The target is an SDR family oxidoreductase from Kaistella.

Target sequence: MVDAFYDLATENSVAVLLSSMMGHDVSPNAEYDKALMNPQESGSFETVSQFVGGSSDVMYNFAKRGVHLLTQKNANKWGHKRARIVSVSPGVIETPMALKAAEEHPERMEMIKKATPLQRNGKPEDIADVVHFLVSDKARFITGTDILVDGGVMLNIKTNKS

Starting minibinder: SLEEVVEFVKKDLSKFSDVKVSKDEKDKNTYWISFTYKDNKFLMVISPSKDAFSGGYYYVFVLFTIDKNGKVIFIIASNYEDIIFFIAILPR

Backbone model:
């Protein structure tokens, strides 16, 4: 998909790939990372399948890791056209749908807020403002990286997985 | 299914003007949805992806627009919920 849009990219074009803080909650694995970067290679599908183990939650987390790696892989190619590619990893964002879901587990949302350095969940505007900045010329020297926008909560969560 | 996802998106986008849905002739699993919001033209591309994980497919959503200066902007997400609200924000 990203390669298909490379042909449409022009000077100053910006691609923003939406990931999740959960993509940072995945332990690095060189064979798995290679498979994510090279999906056309023989065996890549089987490698990913073995690692995921059939869990939809685990599959979601690894797909979001793949977004970070695709950003890194494509930055040089896009930079030759003077175009940028950046990923954004939102944390817990209080969208209307997320607030409705949180009514089923309000204690989990409070626990996350307490674990968040900024002591609150994000709002849709927090992510939208970051994306708006990233597509603007003010972000012209930002490419090939992921912007984690989670209020700092991943810092406190990641110790359970490392 | 892809067709169910496309129909849901088409219905949700019906509140915008000039909504048109077409299927890619070269990739039969890719749909293009164009629409207009506040004089800005948008193109949404919906395609399944197999490179994320084996056996499982998820849908990639690309929101494509061109700003008033001719800058091409792509927003790429793995679900509709993550991408839809940028339609209102990007023109600002």

None of these binders has been made or tested, so the structures and the effects on binding are all computed predictions.

The first design combines E81L and F86W in the binder's second helix, and it is predicted to bind worse than the starting sequence. Originally E81 rests against target M97, while F86 sits among target L18, A128 and V131. The variant cannot be placed reliably on the target, so its new contacts are unknown. Tryptophan may be too bulky for that patch, but either replacement could be responsible.

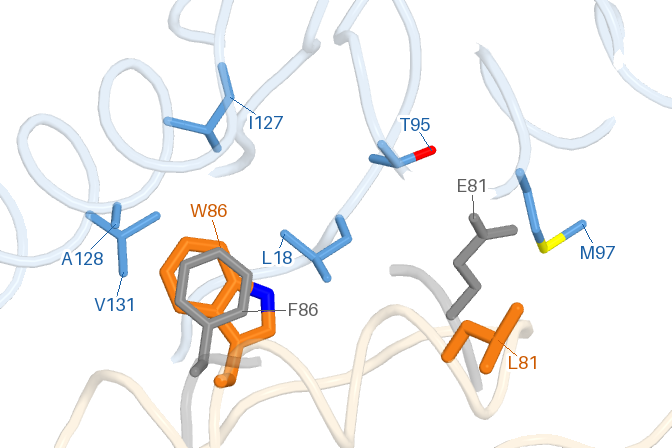
E81L and F86W near target L18, T95, M97, A128 and V131, with old side chains in gray, new ones in orange and target residues in blue. Only one of the repeated predictions is pictured each time, with dashes for its possible hydrogen bonds; some don't hold up in repeat predictions, and the text doesn't count them.

With G56F in a binder loop, the design is expected to bind about the same as the start. Glycine only grazes target M59, whereas phenylalanine lies against it and the binder shifts position. The added hydrophobic contact brings no net benefit, and the replacement is dropped.

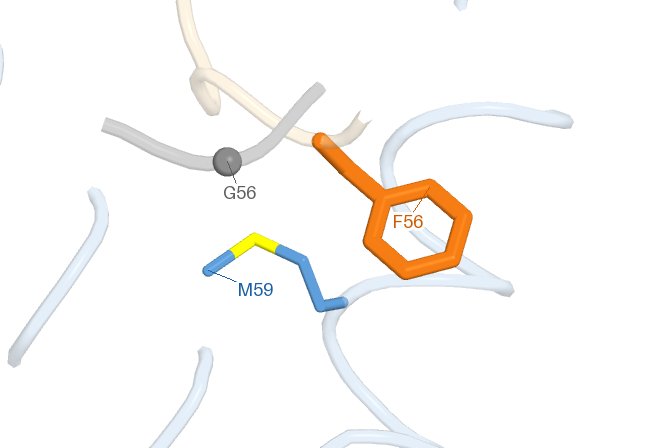
G56F beside target M59.

For V72K, in the binder's fifth strand, the predicted result is a large gain over the start. Valine already pairs its backbone with target V14. Lysine keeps that pairing and adds a hydrogen bond to the backbone of target L8, and the binder settles into a shifted pose. A long side chain with an amine tip can reach a carbonyl that valine cannot, which probably helps anchor the strand. This becomes the best design so far.

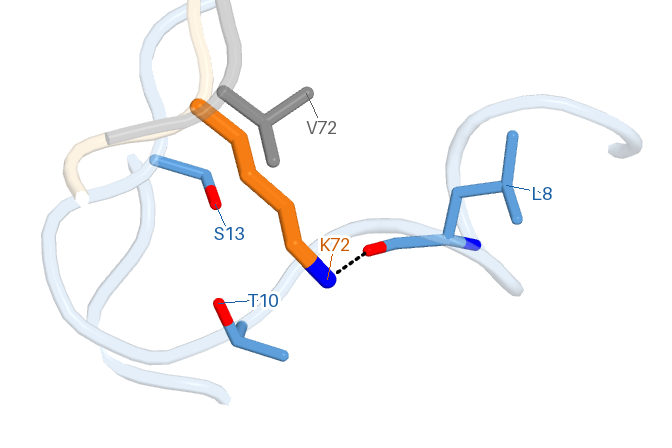
V72K with target L8, T10 and S13.

When V62N goes into the fourth strand, predicted affinity falls sharply. Valine nestles against target M1 and F5, while the asparagine variant has no dependable placement. A polar amide is likely a poor match for those greasy side chains, so valine stays.

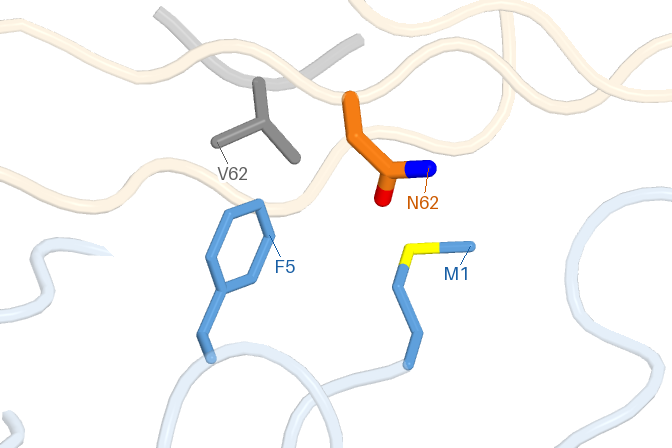
V62N with target M1 and F5.

The loop variant G55R is modelled as binding worse than the best design so far. Neither glycine nor arginine makes lasting contact with the target. Elsewhere, the backbone of binder K50 gains a hydrogen bond to target Q40, and binder F74 loses touch with target A9. These changes don't clearly explain the loss.

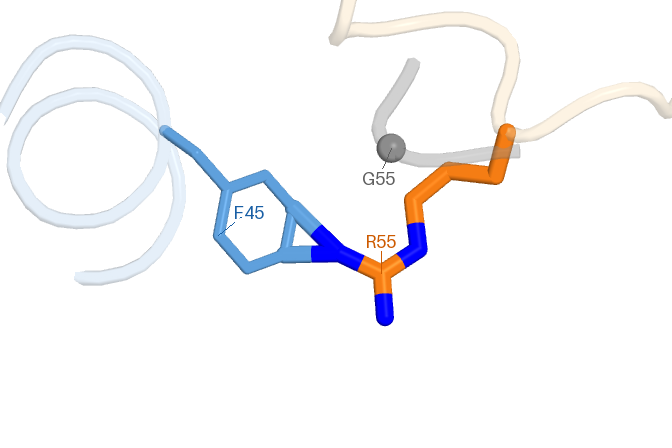
G55R with target F45.

With F86I and I89R in the second helix, the binder is predicted to bind better. Isoleucine at 86 reaches the same target residues as phenylalanine did: L18, A128 and V131. At 89, isoleucine touches target A128 and H132, whereas arginine keeps A128 and forms a salt bridge with target D129. Binder E81 also gains a hydrogen bond to target T95 and binder F53 meets target M59, although binder V45 leaves target F5. The charge pairing is an appealing explanation, but neither replacement is tested alone. Both are carried forward.

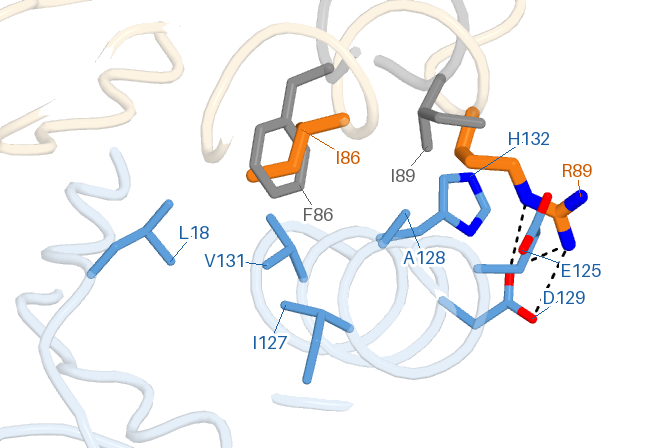
F86I and I89R with target L18, E125, A128, D129, V131 and H132.

For E81D, in the same helix, the computed result is roughly a tie with the best design so far. Glutamate lies against target T95 and M97, hydrogen bonding to T95 and to the M97 backbone. The shorter aspartate only brushes M97, and binder F53 loses target M59. Those hydrogen bonds apparently add little overall, though E81 is retained.

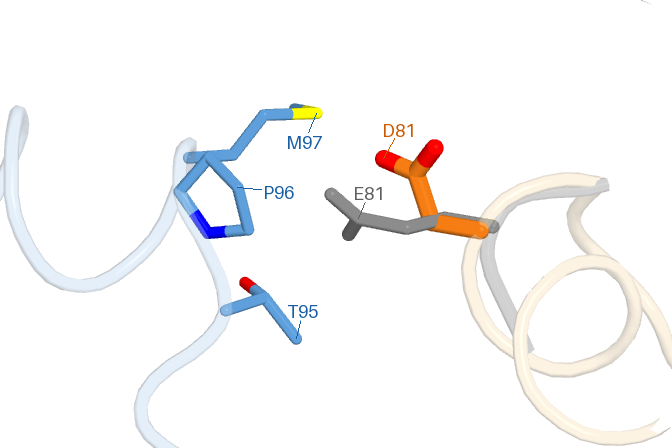
E81D with target T95, P96 and M97.

With F74W in the fifth strand, predicted affinity holds about steady. Both rings contact target F5, L8, A9, A15 and W78, and the backbone stays paired with target V14 and V16. Binder I76 gains target F5, while binder F53 and I86 lose target M59 and L18, respectively. The site seems to accept a larger ring without rewarding it, so F74 stays.

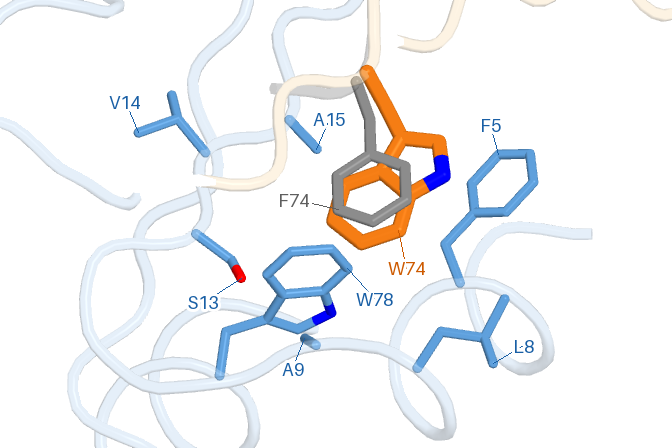
F74W among target F5, L8, A9, A15 and W78.

The A77G variant, further along that strand, is expected to bind worse. Alanine's methyl group rests on target L18, which glycine hardly reaches. Binder E81 also loses some of its hold on target T95 and M97, while binder V45 regains target F5. Removing the methyl probably costs a snug contact, and glycine's flexibility may loosen the strand.

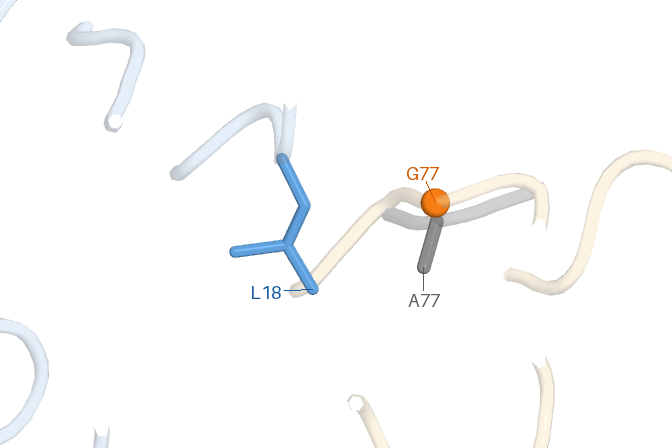
A77G beside target L18.

With A52P in a loop and F64I in the fourth strand, the binder is modelled as binding much as before. Neither original residue has a stable contact with the target. Proline just skims target F45 and isoleucine reaches target F5, but together they offer no clear advantage and are not kept.

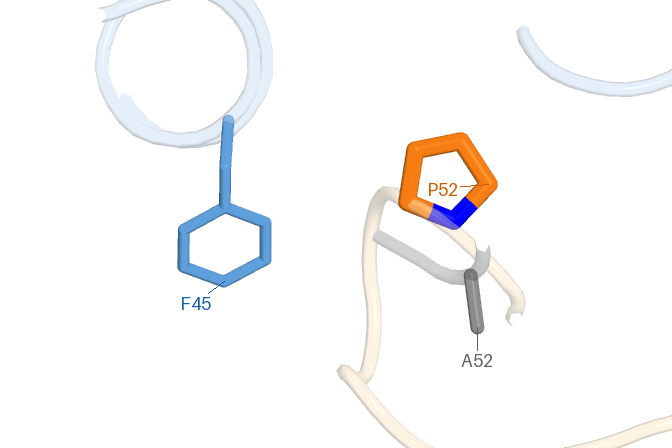
A52P near target F45.

For S54V in the loop together with V62F in the fourth strand, the prediction is a loss against the best design so far. Serine only brushes target F45 and M59, whereas valine makes firmer contact with M59. At 62, valine now touches only target F5, and phenylalanine adds target M1. Binder I76 gains target F5, but binder V60, I75 and I86 lose target M1, L18 and A128, respectively. The ring may displace its neighbours, though S54V could contribute too.

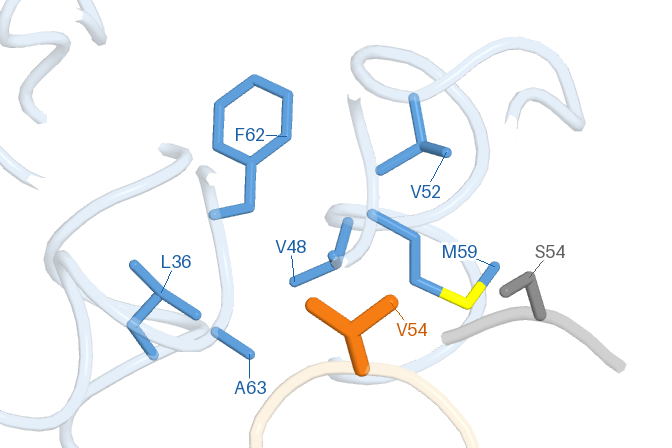
S54V with target L36, V48, M59 and A63, the old binder laid onto the new pose.

When A77Y enters the fifth strand, predicted affinity drops steeply. Tyrosine touches target L18 just as alanine does, but binder I75 loses its own contact with that leucine. Taken with the glycine result, this suggests a space that fits a methyl group and has little room for more.

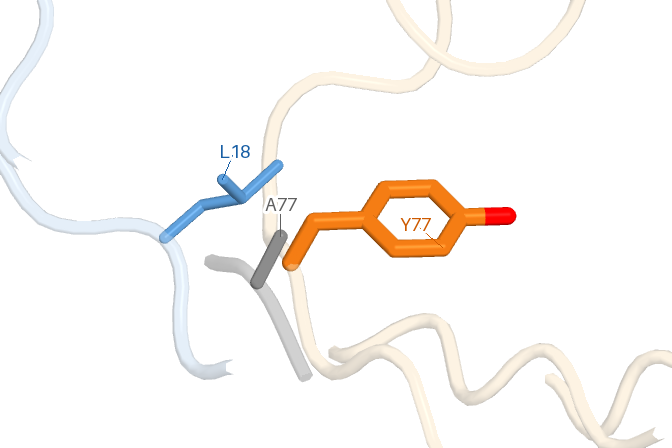
A77Y beside target L18.

The design with V62Y in the fourth strand and L90I in the final loop is predicted to bind worse. Tyrosine adds target M1 to valine's contact with target F5. Leucine at 90 grazes target H132 and V135, and isoleucine only H132. As in the V62F design, binder I76 gains target F5 while binder V60 and I75 lose target M1 and L18. Binder F85 also leaves target P96. The repeated pattern hints that rings crowd position 62, although neither ring is tested alone.

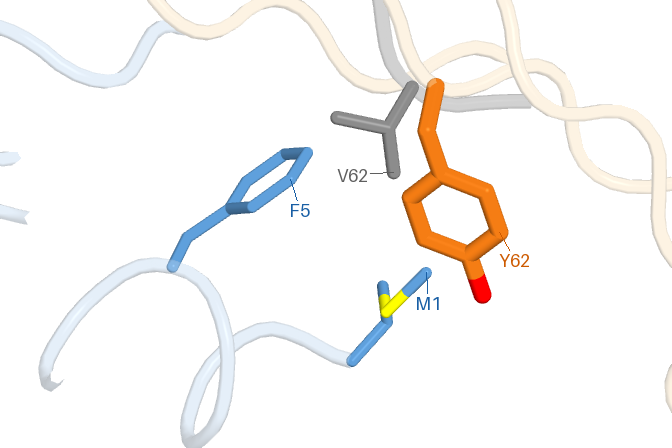
V62Y with target M1 and F5.

With F53W in the loop and A77M in the fifth strand, the binder is expected to bind less well. Phenylalanine contacts target P39, S44, F45, V48 and M59. Tryptophan keeps P39 and V48 but trades the others for target L36 and A63. Methionine still touches target L18, while binder E81 lets go of target T95 and the M97 backbone. Crowding at 77 would fit the tyrosine result, but the repositioned ring at 53 may matter as well.

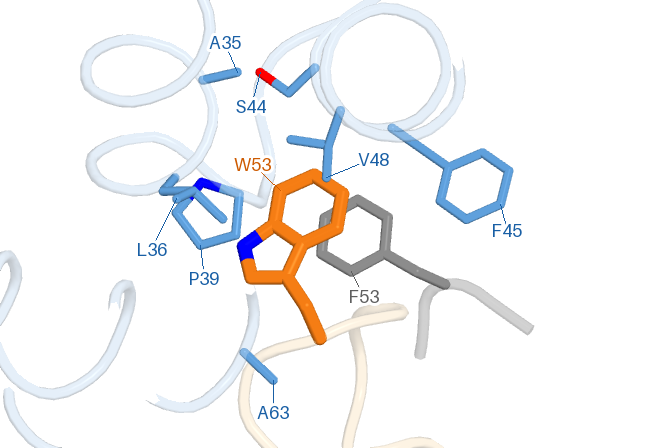
F53W with target L36, P39, S44, F45, V48 and A63, the old binder laid onto the new pose.

For I76V, in the fifth strand, the modelled result is about level with the best design so far. Valine preserves the backbone hydrogen bonds to target V16 and L18 and the contact with target L17, and it also touches target F5. Both branched side chains suit a strand and seem interchangeable here. Isoleucine remains.

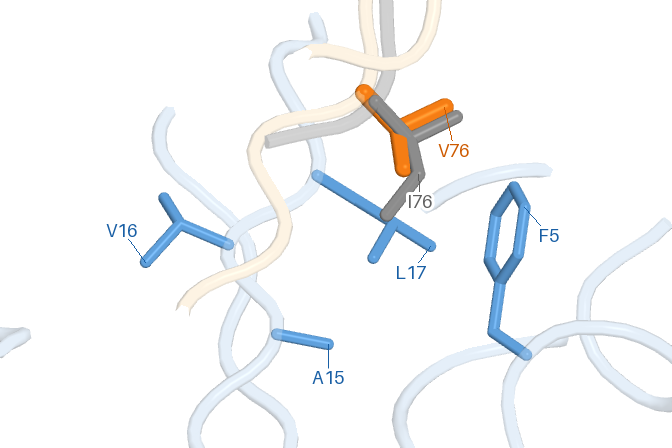
I76V with target F5, A15, V16 and L17.

With R89F in the second helix and L90I just after it, predicted affinity falls a long way. Phenylalanine lies across target P124, E125 and A128 but cannot form arginine's salt bridge with target D129. Isoleucine gives up leucine's light touch on target H132 and V135. Binder F53 also loses target V48 and M59, and binder I86 loses target A128. Swapping a positive charge for a ring near acidic residues is a likely cost, but L90I may share the blame.

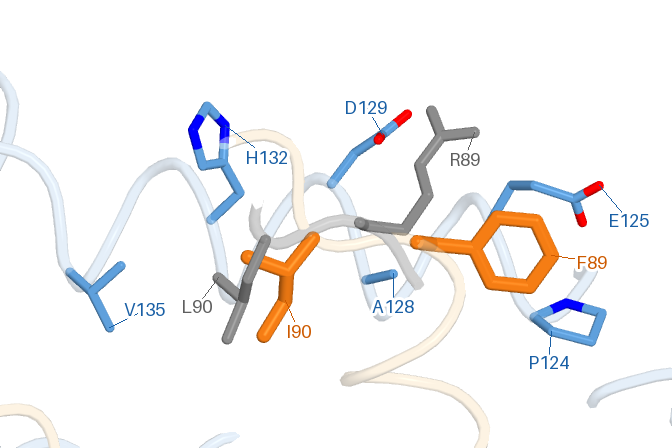
R89F and L90I with target P124, E125, A128, D129, H132 and V135.

The design with S54L in the loop and K71R in the fifth strand is predicted to bind better. Leucine exchanges serine's faint contacts with target F45 and M59 for a firm one with target V48. Lysine at 71 touches target N12, hydrogen bonds to the target V135 backbone and pairs with target D137, but sits near the like-charged target R84. Arginine keeps the favourable contacts, no longer shows that close approach, and adds target V14 and a hydrogen bond to the N12 backbone. Its broad guanidinium group is well suited to engaging several acceptors at once. Binder P91 also gains target H132, while binder E81 loses its bond to the target M97 backbone. The credit cannot be divided, and both replacements join the best design so far.

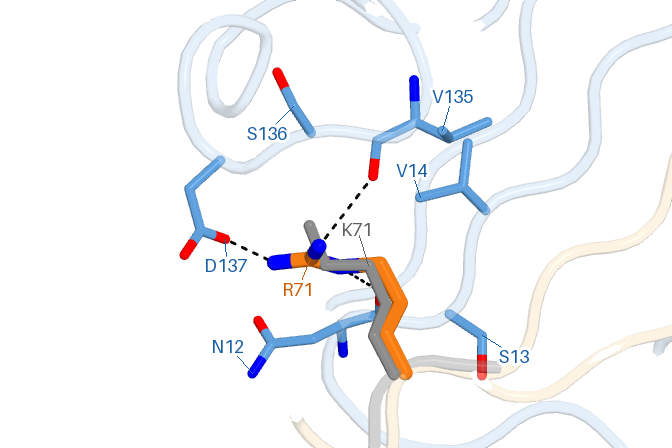
K71R with target N12, V14, V135 and D137.

With K50Y in a loop and R71Y in the fifth strand, the binder is predicted to bind worse. Lysine at 50 only just reaches target Q40, and tyrosine has no lasting contact there. At 71, tyrosine keeps target N12 but loses target V14, the hydrogen bonds to the target backbone and the D137 salt bridge. Binder P91 also comes away from target H132 and V135. Losing the polar network is the likelier cause, though K50Y is not tested separately.

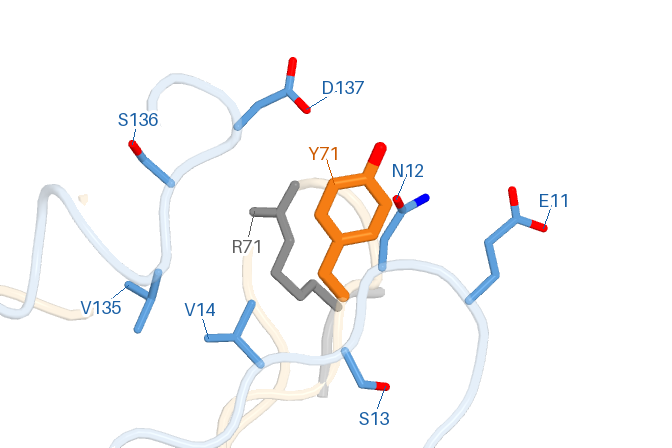
R71Y with target N12, V14, V135 and D137.

The best design overall carries S54L, K71R, V72K, F86I and I89R. It is predicted to bind far better than the start, with a confidently modelled interface.

Final sequence: SLEEVVEFVKKDLSKFSDVKVSKDEKDKNTYWISFTYKDNKFLMVISPSKDAFLGGYYYVFVLFTIDKNGRKIFIIASNYEDIIFIIARLPR

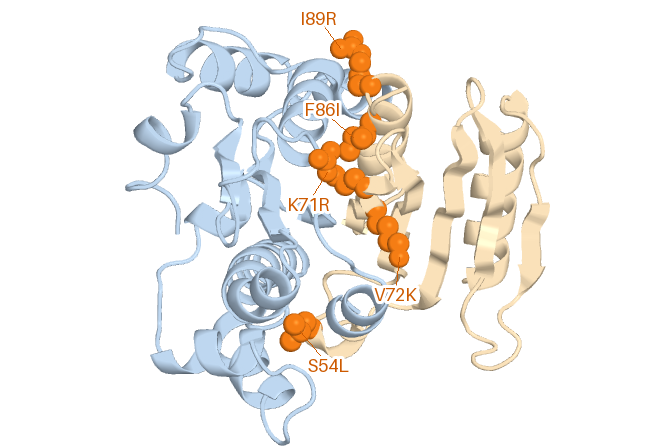
The final complex, with the target in pale blue, the binder in pale orange and side chains that differ from the start as orange spheres.

The predictions favor a binder whose strand pairs with target V14, V16 and L18 through the backbone at positions 72, 74 and 76. Along that strand they favor an aromatic at 74 for the patch around target F5 and W78, branched hydrophobics at 75 and 76, and alanine at 77 against target L18. On either side, binder V62 covers target F5, F53 and L54 meet target F45 and V48, and I86 sits against target L18, A128 and V131.

Around this hydrophobic centre, the models prefer long, positively charged side chains with specific partners. The clearest case is lysine at 72 reaching the target L8 backbone. Arginine at 71 for target D137 and at 89 for target D129 also look good, though each arrives with another replacement. Charge without a partner, as at 55, does not help. The predictions argue against asparagine at 62, glycine or bulk at 77 and, less certainly, aromatic rings at 62, 71 and 89.